# Side-chain changes in a minibinder against a DUF488 domain-containing protein

The target was a DUF488 domain-containing protein from Reticulibacter mediterranei.

Target sequence: MSTYPFFLVYPCGYSRDGALVHHLMARNPRMLLIDTRLSPRSRLPEWNRSALHTRYGKRYRWAGAFLGNRNYATSGPITLAGPETGIAGLLRYTQEGHSLILLCGCHDYTRCHMQVIVSLLQQACPTVLAVLPEDVRYVATLTTSHRSQPEEEKHRR

Starting minibinder sequence: MSEEFKKEIVEELMKVLKKLKKETKMKIEKYKRKVILVFIFLEENPDATEKEFREFLKKLLEEDPEVYKEFSRLIKGDFPILKKILFGEEEE

Structure prediction before any mutation:
Amino acid sequence: MSTYPFFLVYPCGYSRDGALVHHLMARNPRMLLIDTRLSPRSRLPEWNRSALHTRYGKRYRWAGAFLGNRNYATSGPITLAGPETGIAGLLRYTQEGHSLILLCGCHDYTRCHMQVIVSLLQQACPTVLAVLPEDVRYVATLTTSHRSQPEEEKHRR
Amino acid sequence: MSEEFKKEIVEELMKVLKKLKKETKMKIEKYKRKVILVFIFLEENPDATEKEFREFLKKLLEEDPEVYKEFSRLIKGDFPILKKILFGEEEE
Repeated sequence: MSTYPFFLVYPCGYSRDGALVHHLMARNPRMLLIDTRLSPRSRLPEWNRSALHTRYGKRYRWAGAFLGNRNYATSGPITLAGPETGIAGLLRYTQEGHSLILLCGCHDYTRCHMQVIVSLLQQACPTVLAVLPEDVRYVATLTTSHRSQPEEEKHRR
Repeated sequence: MSEEFKKEIVEELMKVLKKLKKETKMKIEKYKRKVILVFIFLEENPDATEKEFREFLKKLLEEDPEVYKEFSRLIKGDFPILKKILFGEEEE
């Protein structure tokens, strides 16, 4: 169970935020990786469905059958394939105390179907909070002024 | 910080949010944003000390002086944990 009154959802595009995805999955054993792609394939083989299932096992869930954007390859409006079923599934995970990464290949959250998913999820459960990769990075800049960067790893051999 | 102390911090932050909805012209969304950032800090820094959290919280509030002013006003009377953190002495 979460010790806080909010359930955190992390919308991440693997192209920009892949390292953050791996970091979050490693730090939080209750984190689930929810693949929202209608077609869960990528030019980056490590982000294909089969590779993610090998890496994360049951903590990886493909939900694109319901949360995928039917217009992902067109200029049409964002249209989720089965939003009621998809959102109900996410709610069960949050009620079980999971935090969620929503995964897509997009570079811009403001144009991504993940924004629609988050909006619907928050309408159904106002205690859900979206945490953008920028927010995680921003907190890191405020936490310590002198460490946290890979530059330090040379001294730790 | 203990998990119990972190829970108290979060509970007080949520009570401040409730008071802001009723009493202030200050934009609720800016405060909600600050609360989210506190949650991220607590998740990413599970072993943070009270001093480290105080330093983080001060930096976070200084980014929005109107939020800082209203938050400071609200916590003077009714929020012992946040008052201790923001205005208290160093322990240890």

All structures and changes in binding were predicted by a computational model, and none was measured.

## 1. Mutant P46F

For P46F, the computed binding to the target was essentially unaltered. The binder's loop proline had rested against target R27, and the larger phenylalanine also reached N28 and P29. Binder E43 gained a hydrogen bond to target N28, and binder D47 a salt bridge with target R147. These additions brought no evident benefit, and the starting design was kept.

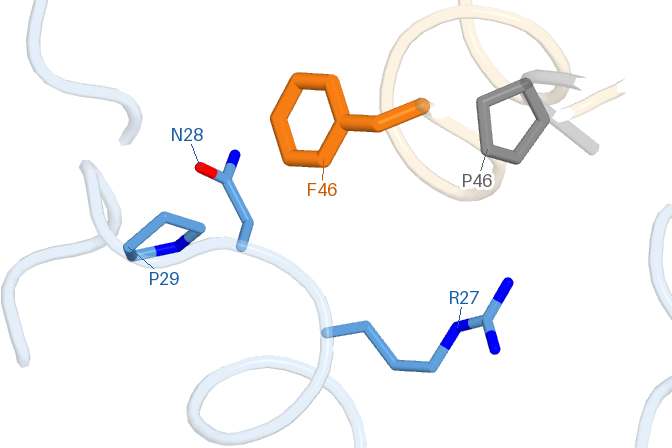
P46F beside target R27, N28 and P29, with the old side chain in gray, the new one in orange and target residues in blue. Dashes in these pictures mark polar contacts in a single prediction; a bond that most other predictions lack is treated as absent in the text.

## 2. Mutant V35L

V35L was expected to leave the complex with the target unchanged. The valine, in binder helix 2, only grazed target F6, and leucine made no lasting contact, so there was probably little to lose. Binder E43 again formed a hydrogen bond to target N28. The mutation was not retained.

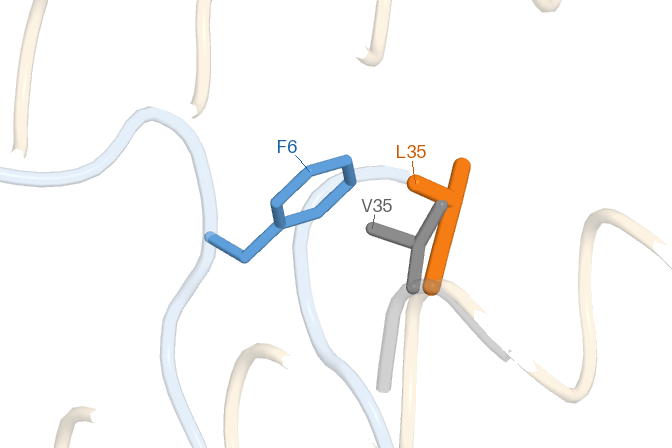
V35L shown with target F6.

## 3. Mutant L37V

Relative to the starting design, L37V lowered the predicted affinity. Both side chains at this helix 2 position lay against target Y138 and V139. Around them, binder F56 lost target V139 and binder K59 lost target L142, although binder L60 gained target Y138. A shorter side chain, branched near the backbone, may have supported the neighboring packing less well. The mutation was discarded.

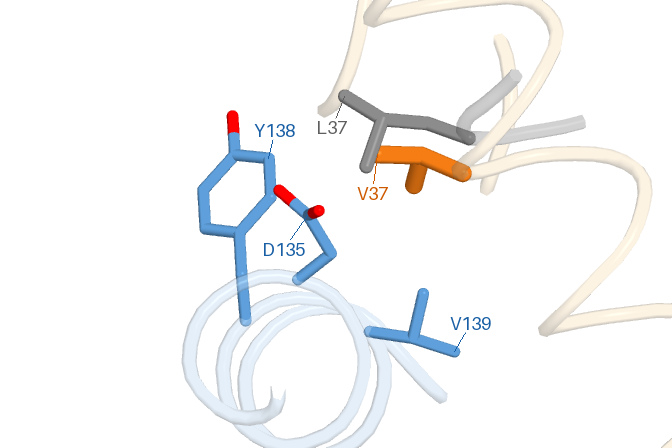
L37V with target D135, Y138 and V139.

## 4. Mutant I40V

With I40V, the binder was predicted to grip the target better. Isoleucine in helix 2 had contacted target V131, D135, V136 and V139. Valine, one carbon smaller, kept the hydrophobic partners and gave up only the charged D135. It may have fitted the valine patch more comfortably without crowding the carboxylate. This mutant became the best design so far.

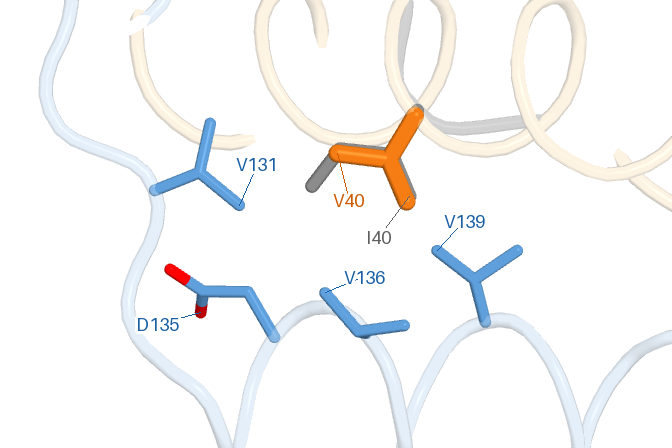
I40V among target V131, D135, V136 and V139.

## 5. Mutant I36A/F56L/E63I

Modeling suggested that, upon I36A/F56L/E63I, the binder lost affinity. Alanine at binder position 36 still touched target L129. In helix 3, leucine at 56 kept target L142 but lost V139, while isoleucine at 63 lay against target Y138 without the glutamate's hydrogen bond. Binder K32 gained target L129, and binder E44 lost target V136.

Reduced hydrophobic bulk and the missing hydrogen bond were both plausible causes, but their effects could not be separated. None of the mutations was kept.

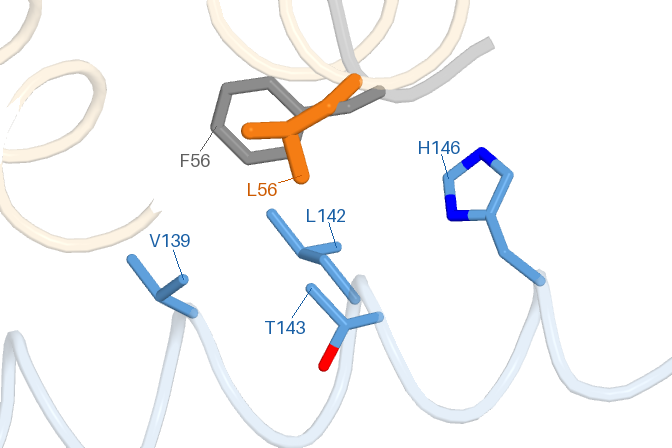
F56L with target V139, L142, T143 and H146.

## 6. Mutant F39Y

The calculation for F39Y gave about the same binding as the best design so far. Phenylalanine in helix 2 contacted target F6 and L129, and tyrosine preserved both while adding L8. The site apparently tolerated the hydroxyl without rewarding it, and phenylalanine stayed.

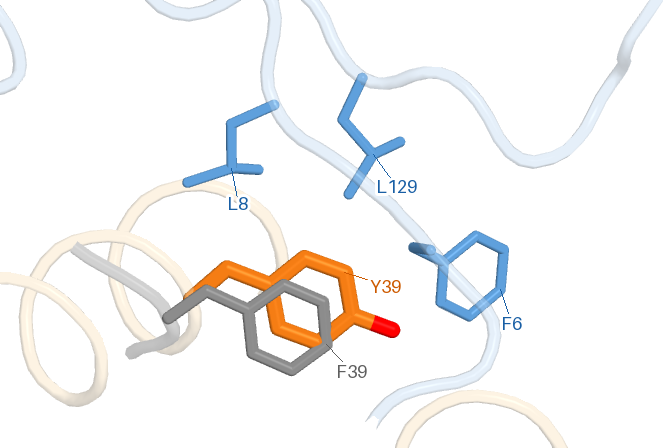
F39Y beside target F6, L8 and L129.

## 7. Mutant K7V/I36F/K59Y

K7V/I36F/K59Y was expected to have little effect on the strength of the complex. Valine in helix 1 kept the lysine's contact with target T3. Phenylalanine at 36 spread beyond target L129 to A130, V131 and D135. Tyrosine at 59 left target L142 for H146, lying against it and hydrogen bonding to its backbone. However, binder L37 lost target D135 and binder V40 lost target V136. Gains and losses may have canceled, and the mutant was set aside.

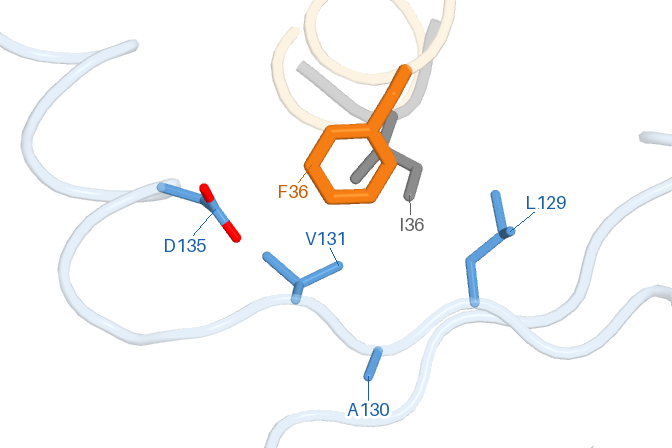
I36F with target L129, A130, V131 and D135.

## 8. Mutant K6R/V40A/L42V

Against the best design so far, K6R/V40A/L42V sharply lowered the predicted affinity. Binder K6 had only brushed target Y4, and arginine made no stable contact, nor did either residue at binder position 42. Alanine at 40 kept target V131 but no longer reached V136 or V139. Binder E43 gained a hydrogen bond to target N28.

An underfilled hydrophobic patch at position 40 was the likeliest explanation, although V40A was not tested alone. The mutant was discarded.

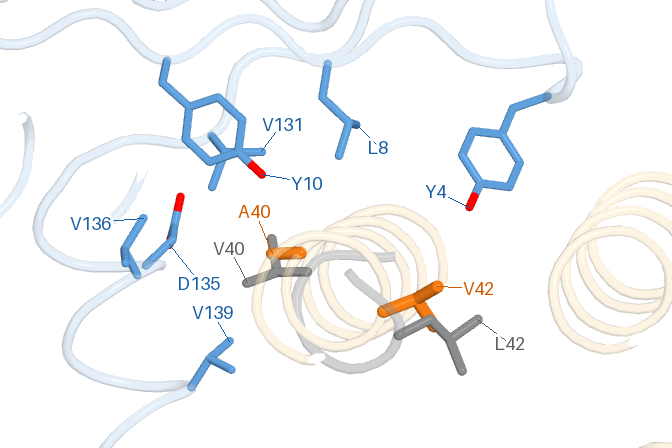
V40A and L42V with target Y4, L8, Y10, V131, D135, V136 and V139.

## 9. Mutant E55K

With E55K, the modeled binder held the target about as well as before. Neither side chain at this helix 3 position engaged the target consistently, which probably explained why reversing the charge mattered so little. Binder K7 lost its contact with target T3. The mutation was not adopted.

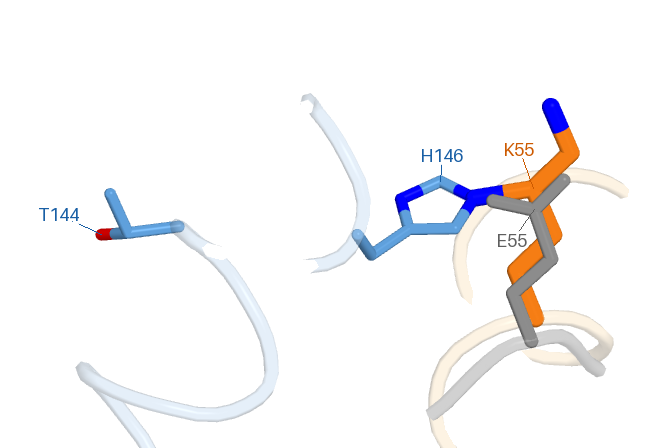
E55K shown with target T144 and H146.

## 10. Mutant E55R

Modeling suggested that the binder retained its affinity upon E55R. Unlike glutamate, arginine just reached target S145, and binder K59 gained a hydrogen bond to that serine. Such peripheral polar contacts compete with water and may have been worth little. Glutamate was kept.

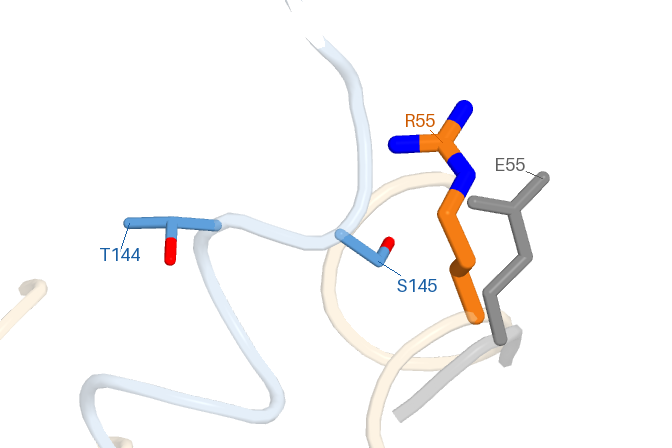
E55R with target T144 and S145.

## 11. Mutant R33Y

Computed binding was largely unaffected by R33Y. The helix 2 arginine had formed a salt bridge with target D135, whereas tyrosine lay against that aspartate and hydrogen bonded to it. Binder E43 gained hydrogen bonds to target N28 and S99, and binder K7 lost target T3. A neutral donor seemed an adequate substitute for the charge, but the mutation was not carried forward.

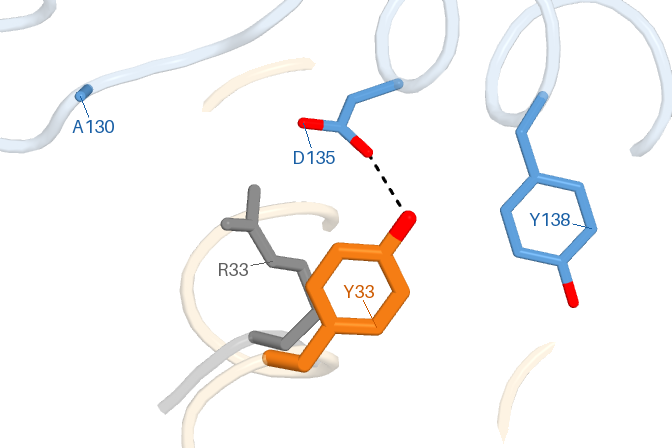
R33Y with target A130, D135 and Y138.

## 12. Mutant E3V

E3V was expected neither to strengthen nor to weaken the complex. This position, near the start of binder helix 1, had no persistent target contact as glutamate or valine, so the added hydrophobicity presumably found no partner. The best design so far stood.

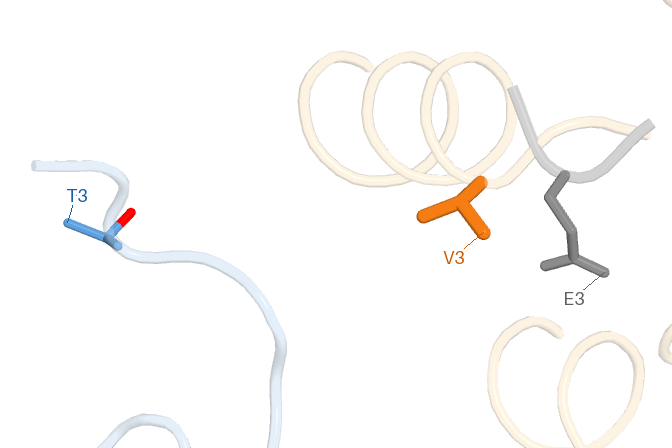
Binder mutation E3V shown with target T3.

## 13. Mutant R33N

R33N kept the predicted affinity at the level of the best design so far. The shorter asparagine gave up the salt bridge with target D135 and found no replacement, while binder K7 lost target T3. Together with R33Y, this suggested that the salt bridge contributed little net binding. Arginine nevertheless remained.

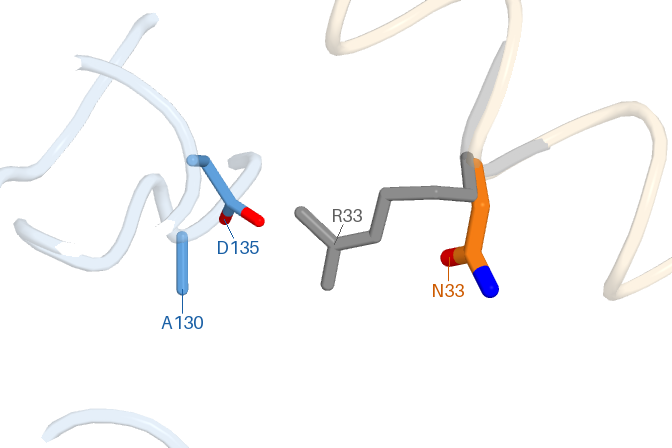
R33N with target A130 and D135.

## 14. Mutant L37Q

With L37Q, the binder was predicted to hold the target more firmly. Leucine in this background contacted target D135, Y138 and V139. Glutamine preserved these contacts and added a hydrogen bond to D135. Binder R33 now lay against target D135 and hydrogen bonded to the backbone of target A130, and binder I36 reached target V131. Binder K7 lost target T3, and binder E44 lost target V136.

Glutamine probably suited this partly polar site because it offered the reach that valine lacked, plus an amide to pair with the carboxylate. The mutant, carrying I40V and L37Q, became the best design so far.

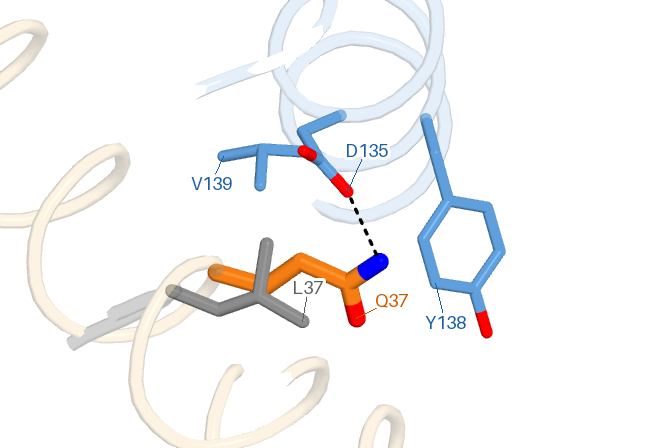
L37Q beside target D135, Y138 and V139.

## 15. Mutant V10A/M14L/F39M

Modeling suggested that, upon V10A/M14L/F39M, the binder gained affinity. In helix 1, alanine at 10 kept target P5 and F6 but released Y4, and leucine at 14 met target F6, where methionine had by then no consistent contact. In helix 2, methionine at 39 kept target F6 and exchanged L129 for Y4 and L8. Binder K6, K7 and E11 gained contacts with target Y4, T3 and P5, respectively.

A smaller residue at 10 and a flexible one at 39 may have let the target's N-terminal segment settle against the binder, although no single mutation could be credited. All three were carried into the new best design so far.

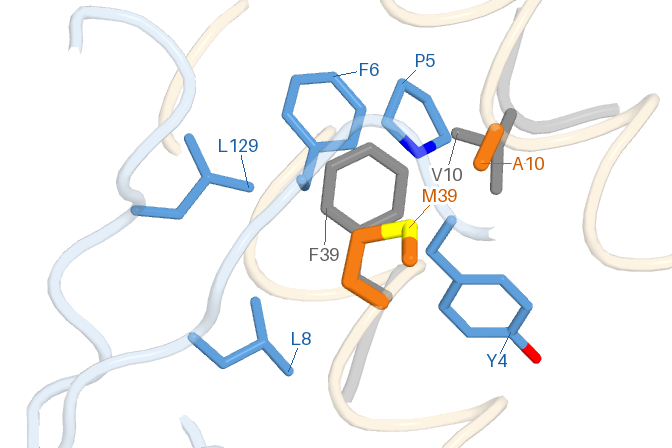
F39M and V10A with target Y4, P5, F6, L8 and L129.

## 16. Mutant E11D

For E11D, computed binding stayed about the same. Glutamate in helix 1 had rested against target P5, which the shorter aspartate only skimmed. Binder L13 gained target F6, and binder E43 hydrogen bonded to target N28. The proline contact appeared either minor or compensated, and glutamate was retained.

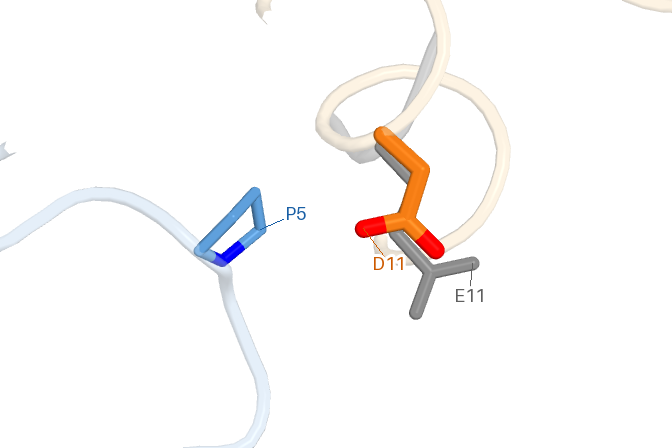
E11D beside target P5.

## 17. Mutant E55R

In this later background, E55R was expected to leave the complex about as stable as before. Glutamate had lightly touched target H146, whereas arginine formed a salt bridge with target E151. Binder L14 gained target T127, but binder E44 lost its salt bridge with target R27. As with the earlier substitutions, position 55 seemed to have little influence, and the mutation was not kept.

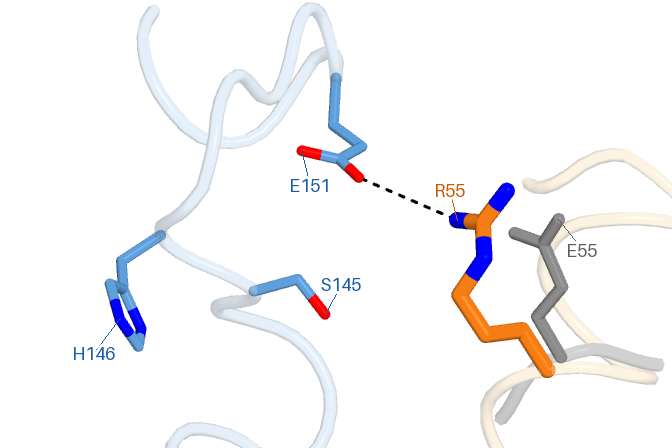
E55R with target S145, H146 and E151.

## The final design and the target's preferences

The best design overall carried V10A/M14L/L37Q/F39M/V40 in place of the starting residues, the valine having come from I40V. It was predicted to bind far more tightly than the starting design, with a confidently modeled interface.

Final minibinder sequence: MSEEFKKEIAEELLKVLKKLKKETKMKIEKYKRKVIQVMVFLEENPDATEKEFREFLKKLLEEDPEVYKEFSRLIKGDFPILKKILFGEEEE

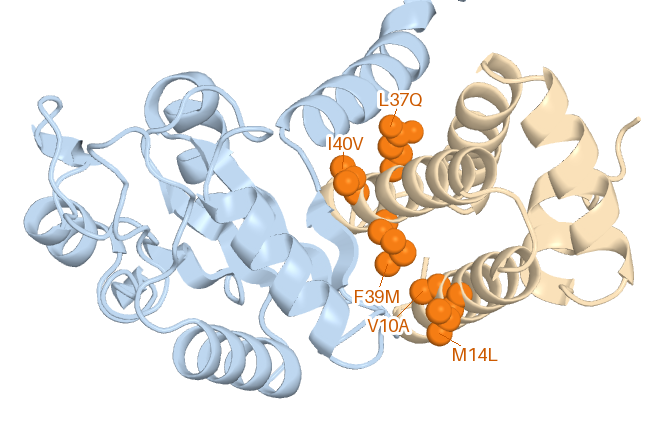
The final complex, with the target in pale blue, the binder in pale orange and side chains that differ from the start as orange spheres.

The predictions favored close fit along binder helix 2. At position 40, facing target V131, V136 and V139, valine was preferred to isoleucine, while alanine appeared only in a much poorer mutant. Position 37 favored glutamine, which could lie along target Y138 and V139 while donating a hydrogen bond to D135. Around target Y4, P5, F6 and L8, the preferred combination was a small residue at binder position 10, leucine at 14 and flexible methionine at 39.

The final model also placed binder I36 against target L129 and V131, binder F56 against target V139 and L142, and binder E63 in a hydrogen bond with target Y138. Binder E44 made polar contacts with target H23 and R27, but was never varied.

The predictions argued against valine at 37 and, less certainly, against shrinking position 40 to alanine or trimming 36 and 56 while removing the hydrogen bond at 63. Substitutions at binder positions 3, 11, 33, 35, 46 and 55 made little difference, even when they added or removed a salt bridge. Overall, the modeled target favored well-sized nonpolar side chains on its hydrophobic patches and a polar partner for D135 at position 37.